# Tuning an antibody against the exodeoxyribonuclease 7 small subunit

Target, the exodeoxyribonuclease 7 small subunit from Gemmatimonadota (possibly one domain of it): MSLEGRLRRLEEIVGQLETQDLELDRALAIFEEGVVHVREAERALAAAELRVEELLGDGDTLSTRPLGVGEE

Starting antibody Fv: VH: EVQLVESGGGLVQPGGSLRLSCAASGFTVEYHFIHWVRQAPGKGLEWVASIYPYSDLISYADSVKGRFTISADTSKNTAYLQMNSLRAEDTAVYYCARRLGPDGGGGPFNLPFAYWGQGTLVTVSS VL: DIQMTQSPSSLSASVGDRVTITCRASQSIYIYLAWYQQKPGKAPKLLIYSASNLESGVPSRFSGSRSGTDFTLTISSLQPEDFATYYCQQDFYVEQWTFGQGTKVEIK

The two are predicted to dock like this:
């Protein structure tokens, strides 16, 4: 699953958890699915950040700067 | 009580097929990740595949992609592993497993496999 | 891909000894490491989750710790029923689920 797909699914999960009709067992299961996508999104972002730093370093004399991910 | 029972193992020739079943009780399969993990004789543990039936979220180990298909029948509370194009290196005990969830005191970020079946043996030999 | 390396591959110890098993991750997995015990002919049993949290019903002689990418399972006073193979598993890269190769503990 792509990073975009995981983020889209996470947005859907947040919407589902905000409904007043959701049964507790279902809410817990959907939240637990969300944990998987958070972990895999973190992995994908970390891999992308490292790739950007490598490409900027390959350009010689270019400065490396962190992506805006994880601000806070 | 959470329980998982595997079945469907047996002796099969290379290139053959088997379908394993993981019958669950004490929880609803639809809302949980179910994992298959295998162990070749005298060897370590290898994750094979996972399914989350509610969202049909499926993943496979590279060693089995294109040959194995994980599925679930929520009306029977059962997960399946369809194994095709079997090879000698697929010989193993196959376990199904489920994560430590809130019902077992697990937090939302703790994903290890707390519940395991007793396994079913698949032997692939000529 | 992430690799989990256990050491030693096997060890022998006497009842009452302190036993230490190490698992090293090839890259950061934060605290997301589990330890399992497997006795011959049985399914694995979860002992430790999130590096240091003891599963319910596991004796307090078992403990886990972390230093960076190095994780340790300790049995403070080895008992005869602790004869088993121990596996670590990372649960940070969850669509890659990686186990260590195992450590066999033999009682002298």
């Amino acid at each position: 699953m792509s990073l975009e797909g995981r983020l889209r699914r996470l947005e859907e999960i947040v919407g589902q958890l905000e409904t007043q009709d959701l049964e507790l067992d279902r809410a817990l299961a959907i939240f637990e699915e969300g944990v998987v996508h958070v972990r895999e999104a973190e992995r994908a972002l970390a891999a992308a950040e490292l790739r950007v730093e490598e490409l900027l370093g390959d350009g010689d004399t270019l400065s490396t700067r962190p992506l805006g991910v994880g601000e806070e | 009580e959470v329980q998982l029972v595997e079945s469907g193992g047996g002796l099969v020739q290379p290139g053959g097929s088997l379908r394993l079943s993981c019958a669950a009780s004490g929880f609803t399969v639809e809302y949980h990740f179910i994992h298959w993990v295998r162990q070749a004789p005298g060897k370590g543990l290898e994750w094979v595949a996972s399914i989350y039936p509610y969202s049909d979220l499926i993943s496979y180990a590279d060693s089995v992609k294109g040959r194995f298909t994980i599925s679930a029948d929520t009306s029977k509370n059962t997960a399946y592993l369809q194994m095709n194009s079997l090879r000698a290196e697929d010989t193993a005990v196959y376990y199904c497993a489920r994560r430590l969830g809130p019902d077992g005191g697990g937090g939302p970020f703790n994903l290890p496999f707390a519940y395991w079946g007793q396994g079913t043996l698949v032997t692939v030999s000529s | 891909d992430i690799q989990m390396t256990q050491s030693p591959s096997s060890l022998s110890a006497s009842v009452g000894d302190r036993v230490t098993i190490t698992c090293r991750a090839s890259q950061s997995i934060y605290i997301y490491l589990a330890w399992y015990q497997q006795k011959p002919g049985k399914a694995p049993k979860l002992l430790i989750y999130s590096a240091s949290n003891l599963e319910s019903g596991v004796p307090s002689r078992f403990s886990g710790s972390r230093s960076g990418t190095d994780f340790t399972l300790t049995i403070s006073s080895l008992q005869p029923e602790d004869f088993a193979t121990y596996y670590c598993q990372q649960d940070f890269y969850v669509e890659q689920w990686t186990f260590g190769q195992g450590t066999k503990v033999e009682i002298k």

Binder residues are labelled HC (heavy chain) or LC (light chain), and unlabelled residues belong to the target. Numbering is sequential along each chain. All structures and binding changes are computed predictions, not measurements.

The site is mostly helical, with nonpolar residues such as Ala29, Phe31, Val35 and Val36 set among arginines and glutamates. At the start, the HC loops mainly cover Arg26 to Arg39, while the LC loops gather around Arg39 to Arg43.

Step 1. The HC Tyr52→Leu/Leu57→Tyr variant's predicted grip on the target is far tighter than before. In CDR-H2, HC Tyr52 touches Ala29 and Glu33 and hydrogen-bonds to the Ala29 backbone, whereas leucine keeps only the Ala29 packing. HC Leu57 meets just His37, but tyrosine spreads across Glu33, Val36 and His37. The wider coverage may outweigh the lost hydrogen bond, though neither mutation is tested alone. This variant becomes the template, the best design so far, on which further mutations are made.

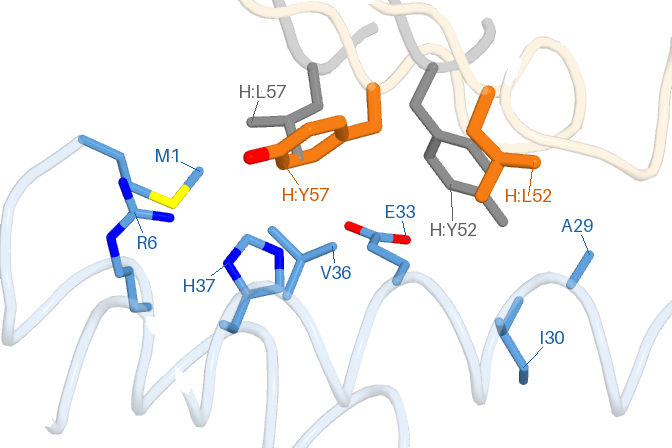
HC Tyr52→Leu/Leu57→Tyr, with old side chains gray, new ones orange, and target residues including Ala29, Glu33, Val36 and His37 blue. The close-ups each come from a single predicted structure, whose polar contacts are dashed; the text goes by what most predictions agree on, which may be fewer bonds.

Step 2. LC Phe92→Ile/Tyr93→Glu is predicted to bind more strongly than the template. In CDR-L3, isoleucine keeps phenylalanine's contacts with Arg39 and Glu42 and adds Arg43. Glutamate retains tyrosine's contact with Arg43 but leaves Glu42. An acid plausibly suits that arginine, although no salt bridge appears. Nearby, LC Tyr30 moves its hydrogen bond from Glu42 to Glu49 and gains Ala46. Both mutations join the template.

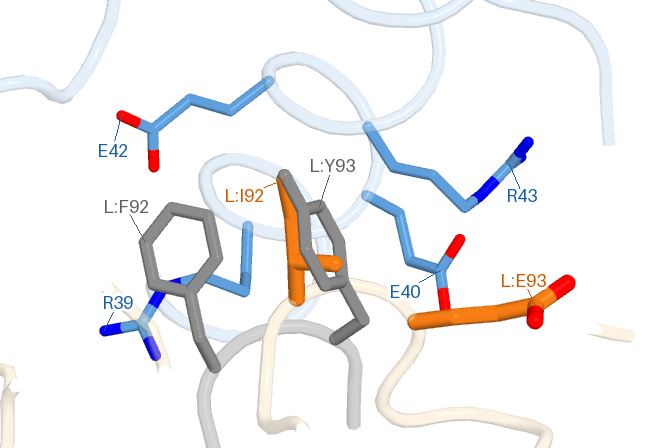
LC Phe92→Ile/Tyr93→Glu beside target Arg39, Glu40, Glu42 and Arg43.

Step 3. If the binder acquires LC Tyr30→Ala/Ile92→Arg, the complex is expected to be less stable. LC Tyr30, in CDR-L1, lies against Glu42 and Ala46 and bonds to Glu49, while alanine makes no lasting contact. The new arginine keeps only Arg43 of isoleucine's three partners. Lost packing and a positive charge near target arginines could both contribute.

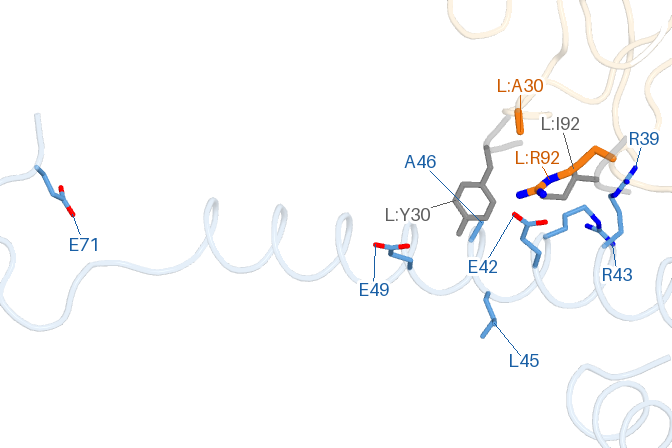
LC Tyr30→Ala/Ile92→Arg with target Arg39, Glu42, Arg43, Ala46 and Glu49.

Step 4. HC Leu111→Tyr/LC Glu95→Asp pushes predicted binding sharply downward. In CDR-H3, tyrosine trades leucine's hold on Val35 and Arg39 for Glu32, and HC Arg99 loses its salt bridge to that glutamate. In CDR-L3, aspartate preserves the bridge to Arg6 but gives up packing against Val36 and Glu40 and a backbone hydrogen bond to Glu40. Keeping the charge does not guarantee keeping the contacts.

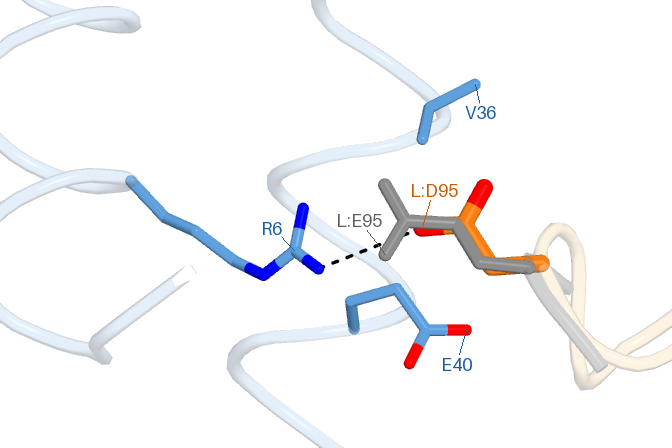
LC Glu95→Asp with target Arg6, Val36 and Glu40.

Step 5. Carrying HC Tyr54→Leu/Tyr57→Phe, the antibody is predicted to bind worse than the template. HC Tyr54 rests on Arg26 and Ala29, but leucine reaches only Arg26. Phenylalanine retains all three partners of HC Tyr57. That suggests the lost ring at HC 54 is the cost, though the missing hydroxyl at HC 57 may also matter.

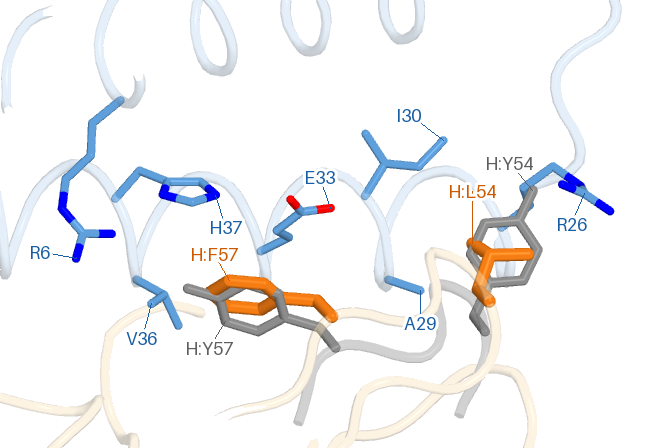
HC Tyr54→Leu/Tyr57→Phe near target Arg26, Ala29, Glu33, Val36 and His37.

Step 6. The modelled interaction of the LC Tyr30→Phe/Val94→Glu variant loses a great deal of strength. Phenylalanine holds none of tyrosine's contacts steadily. Glutamate keeps valine's contacts with Val36, Arg39 and Glu40 and adds a salt bridge to Arg39, yet HC Leu111 comes away from Val35 and Arg39. The new ion pair apparently cannot repay the packing lost around it.

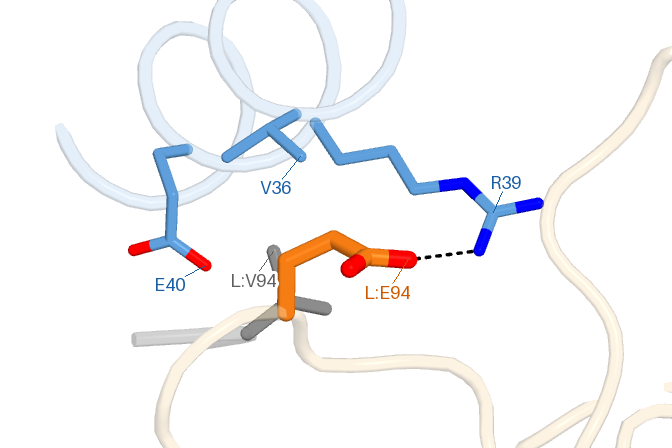
LC Val94→Glu among target Val36, Arg39 and Glu40.

Step 7. With LC Tyr30→Ile/Tyr32→Leu, the computed grip is looser than before. Isoleucine merely grazes Glu42, leaving Ala46 and Glu49 behind. Leucine stays on Arg39 but lacks the packing and hydrogen bond that LC Tyr32 offers Glu42. These shorter side chains seem to leave CDR-L1 with too little hold on the helix.

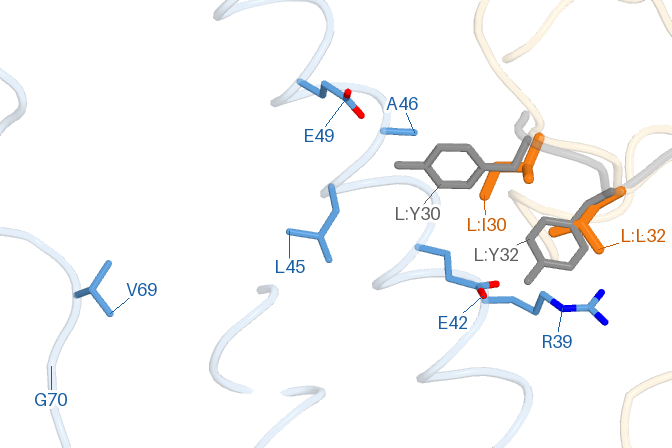
LC Tyr30→Ile/Tyr32→Leu with target Arg39, Glu42, Ala46 and Glu49.

Step 8. Set against the template, LC Ile92→Leu is predicted to be about equivalent. Leucine still touches Glu42 and Arg43 but no longer Arg39, so that particular contact looks dispensable. The template keeps isoleucine.

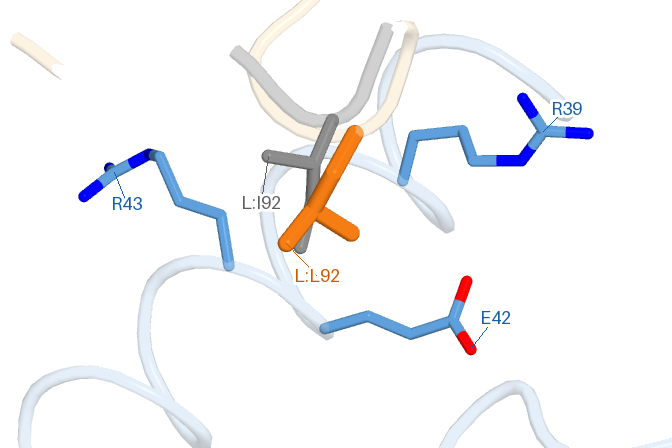
LC Ile92→Leu beside target Arg39, Glu42 and Arg43.

Step 9. With LC Tyr30→Leu/Ile92→Val, the complex is expected to be about as stable as before. Leucine keeps only Glu42 of tyrosine's partners, and valine keeps only Arg43 of isoleucine's. The contacts do not explain why these losses cost so little, but the result suggests that neither the ring at LC 30 nor its Glu49 bond is essential. The template is unchanged.

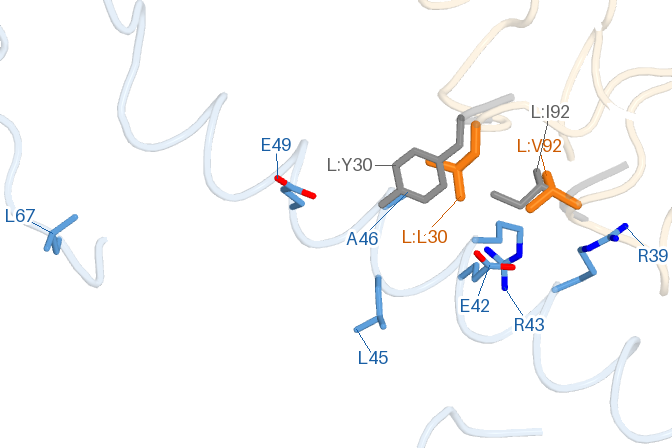
LC Tyr30→Leu/Ile92→Val near target Arg39, Glu42, Arg43, Ala46 and Glu49.

Step 10. HC Phe33→Tyr/LC Tyr30→Phe moves predicted binding downward. In CDR-H1, the new tyrosine touches Glu32 and Val36 just as phenylalanine does. LC Phe30 keeps Glu42 and Ala46 without the Glu49 bond, and LC Glu95 slips off Val36. Since step 9 tolerates losing the Glu49 bond, the added hydroxyl at HC 33 is a reasonable but unproven suspect.

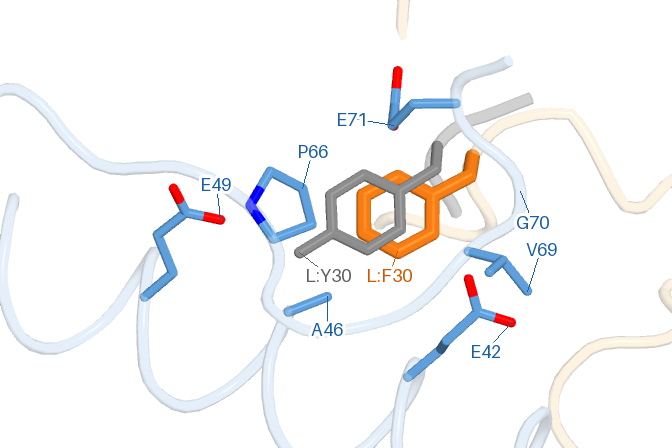
LC Tyr30→Phe with target Glu42, Ala46, Glu49 and Val69.

Step 11. Carrying LC Tyr32→Ser/Asp91→Gly, the antibody is predicted to bind far worse. Serine loses tyrosine's hold on Glu42 and only brushes Arg39. Glycine retains aspartate's backbone hydrogen bond to Arg39 but cannot form its salt bridge. LC Tyr30 also loses its contacts. A ring and a carboxylate are natural partners for arginine, and removing both probably undermines an anchor of the light chain.

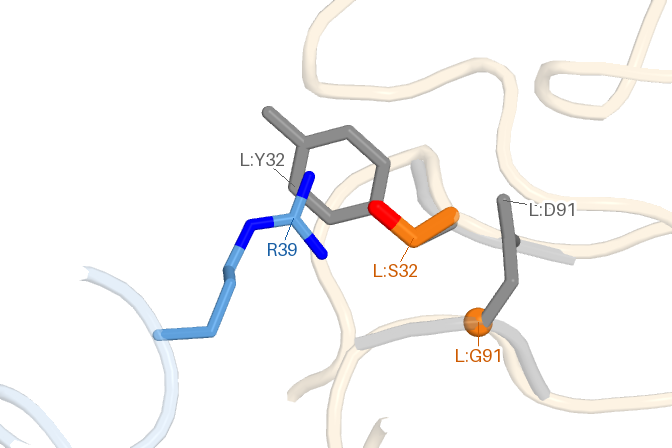
LC Tyr32→Ser/Asp91→Gly at target Arg39, with the old binder laid onto the new pose.

Step 12. The modelled interaction of the HC Ser55→Asp/LC Glu95→Met variant loses strength against the template. HC Ser55 hydrogen-bonds to Glu33, whereas aspartate bridges to Arg9 but puts a negative charge beside Glu33. Methionine keeps Val36 while losing the Arg6 bridge and the Glu40 contacts. Repulsion at one site, lost polar bonds at the other, or both could be responsible.

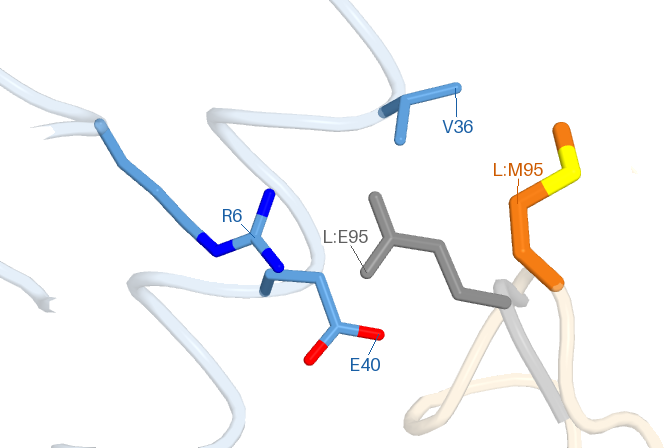
LC Glu95→Met with target Arg6, Val36 and Glu40.

Step 13. The HC Tyr31→Asp variant's predicted grip is looser than the template's. This CDR-H1 tyrosine lies across Asp25, Arg26 and Ala29. Aspartate forms a salt bridge with Arg26, as does neighbouring HC Glu30, but it loses Ala29 and sits against the like-charged Asp25. Broad aromatic packing appears to suit this mixed-charge patch better than extra ion pairs.

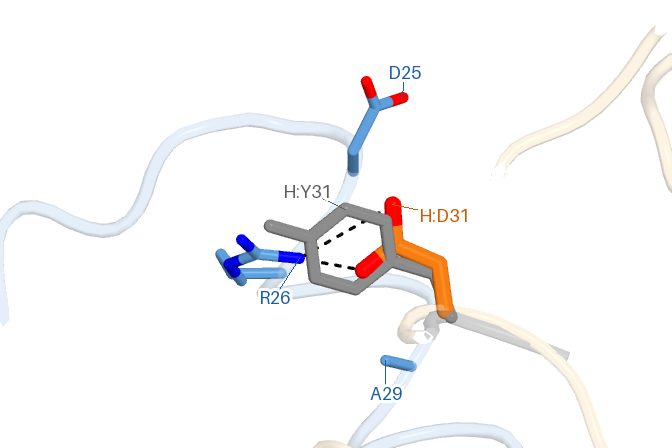
HC Tyr31→Asp beside target Asp25, Arg26 and Ala29.

Step 14. Compared with the template, HC Phe33→Leu comes out stronger in predicted binding. Phenylalanine touches Glu32 and Val36, while leucine stays on Glu32, gains a backbone hydrogen bond to it and lets go of Val36. HC Tyr57 also loses His37. A leucine side chain cannot hydrogen-bond, so its smaller size may let the backbone settle more favorably. The mutation joins the template.

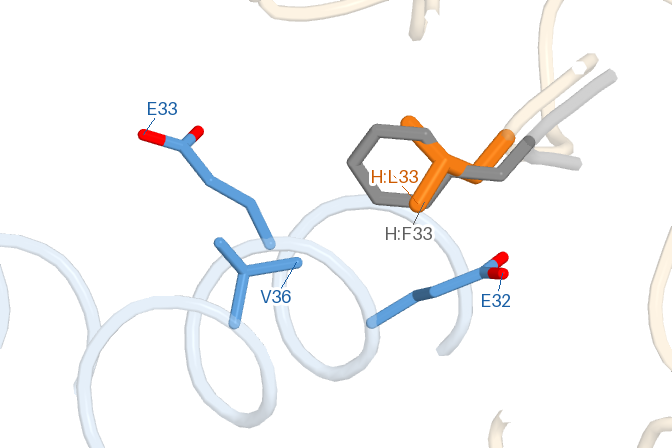
HC Phe33→Leu near target Glu32, Glu33 and Val36.

Step 15. If the binder acquires LC Glu95→Trp, the complex is expected to be far less stable. Tryptophan touches Val36 but forfeits glutamate's Arg6 salt bridge, along with its packing and backbone hydrogen bond at Glu40. This single mutation suggests that glutamate fits here despite the like charge of Glu40, consistent with steps 4 and 12.

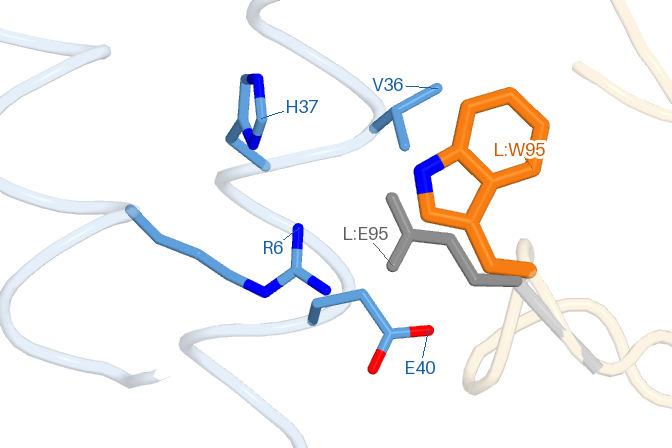
LC Glu95→Trp with target Arg6, Val36, His37 and Glu40.

Step 16. HC Ser55→Arg/LC Val94→Tyr drives predicted binding steeply downward. In the template, the serine bonds to Glu33 and the valine sits against Val36 and Arg39. The variant cannot be placed on the target reliably, so its contacts are unknown, and crowding by the two larger side chains is only a guess. Neither mutation is kept.

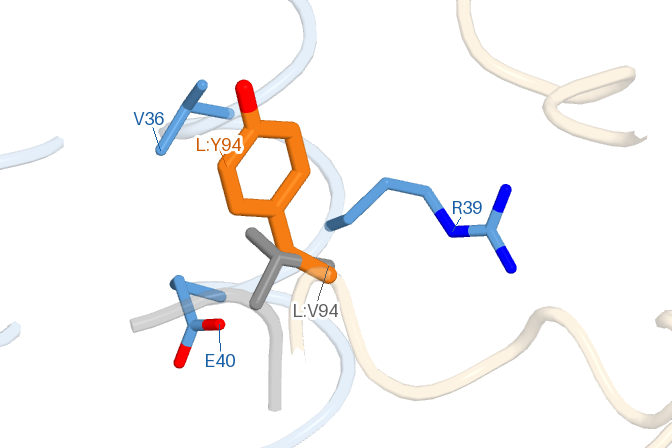
LC Val94→Tyr with target Val36, Arg39 and Glu40.

The best design is the template from step 14, combining HC Phe33→Leu/Tyr52→Leu/Leu57→Tyr with LC Phe92→Ile/Tyr93→Glu. It is predicted to bind far better than the start, and its interface is modelled with confidence.

Final design: VH: EVQLVESGGGLVQPGGSLRLSCAASGFTVEYHLIHWVRQAPGKGLEWVASILPYSDYISYADSVKGRFTISADTSKNTAYLQMNSLRAEDTAVYYCARRLGPDGGGGPFNLPFAYWGQGTLVTVSS VL: DIQMTQSPSSLSASVGDRVTITCRASQSIYIYLAWYQQKPGKAPKLLIYSASNLESGVPSRFSGSRSGTDFTLTISSLQPEDFATYYCQQDIEVEQWTFGQGTKVEIK

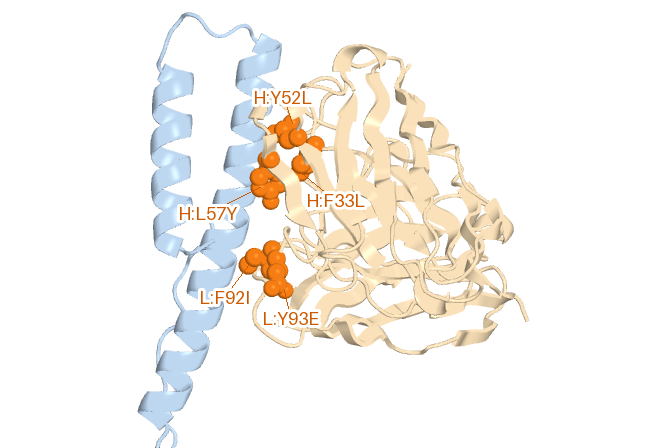
The whole final complex, with the target pale blue, the binder pale orange and side chains that differ from the start as orange spheres.

On the heavy chain, the predictions favor tyrosines at HC 31, 54 and 57, covering the helix from Asp25 to Val36, alongside leucines at HC 33 and 52 and a small hydrogen-bonding serine at HC 55. In CDR-H3, the favored design keeps HC Arg99 paired with Glu32, and HC Phe109 and HC Leu111 against Val35.

On the light chain, they favor surrounding Arg39 with aromatic LC Tyr32, acidic LC Asp91 and compact LC Val94, while LC Glu95 reaches both Arg6 and Glu40. LC 92 accepts several aliphatic side chains, with LC Glu93 next to it at Arg43. LC 30 fares best as tyrosine or, in one pairing, leucine.

Many of these preferences rest on paired mutations. With that caution, the predictions argue against stripping Arg39 of its partners, replacing LC Glu95, adding bulk at HC 55, HC 111 or LC 94, and trading established packing for a new salt bridge.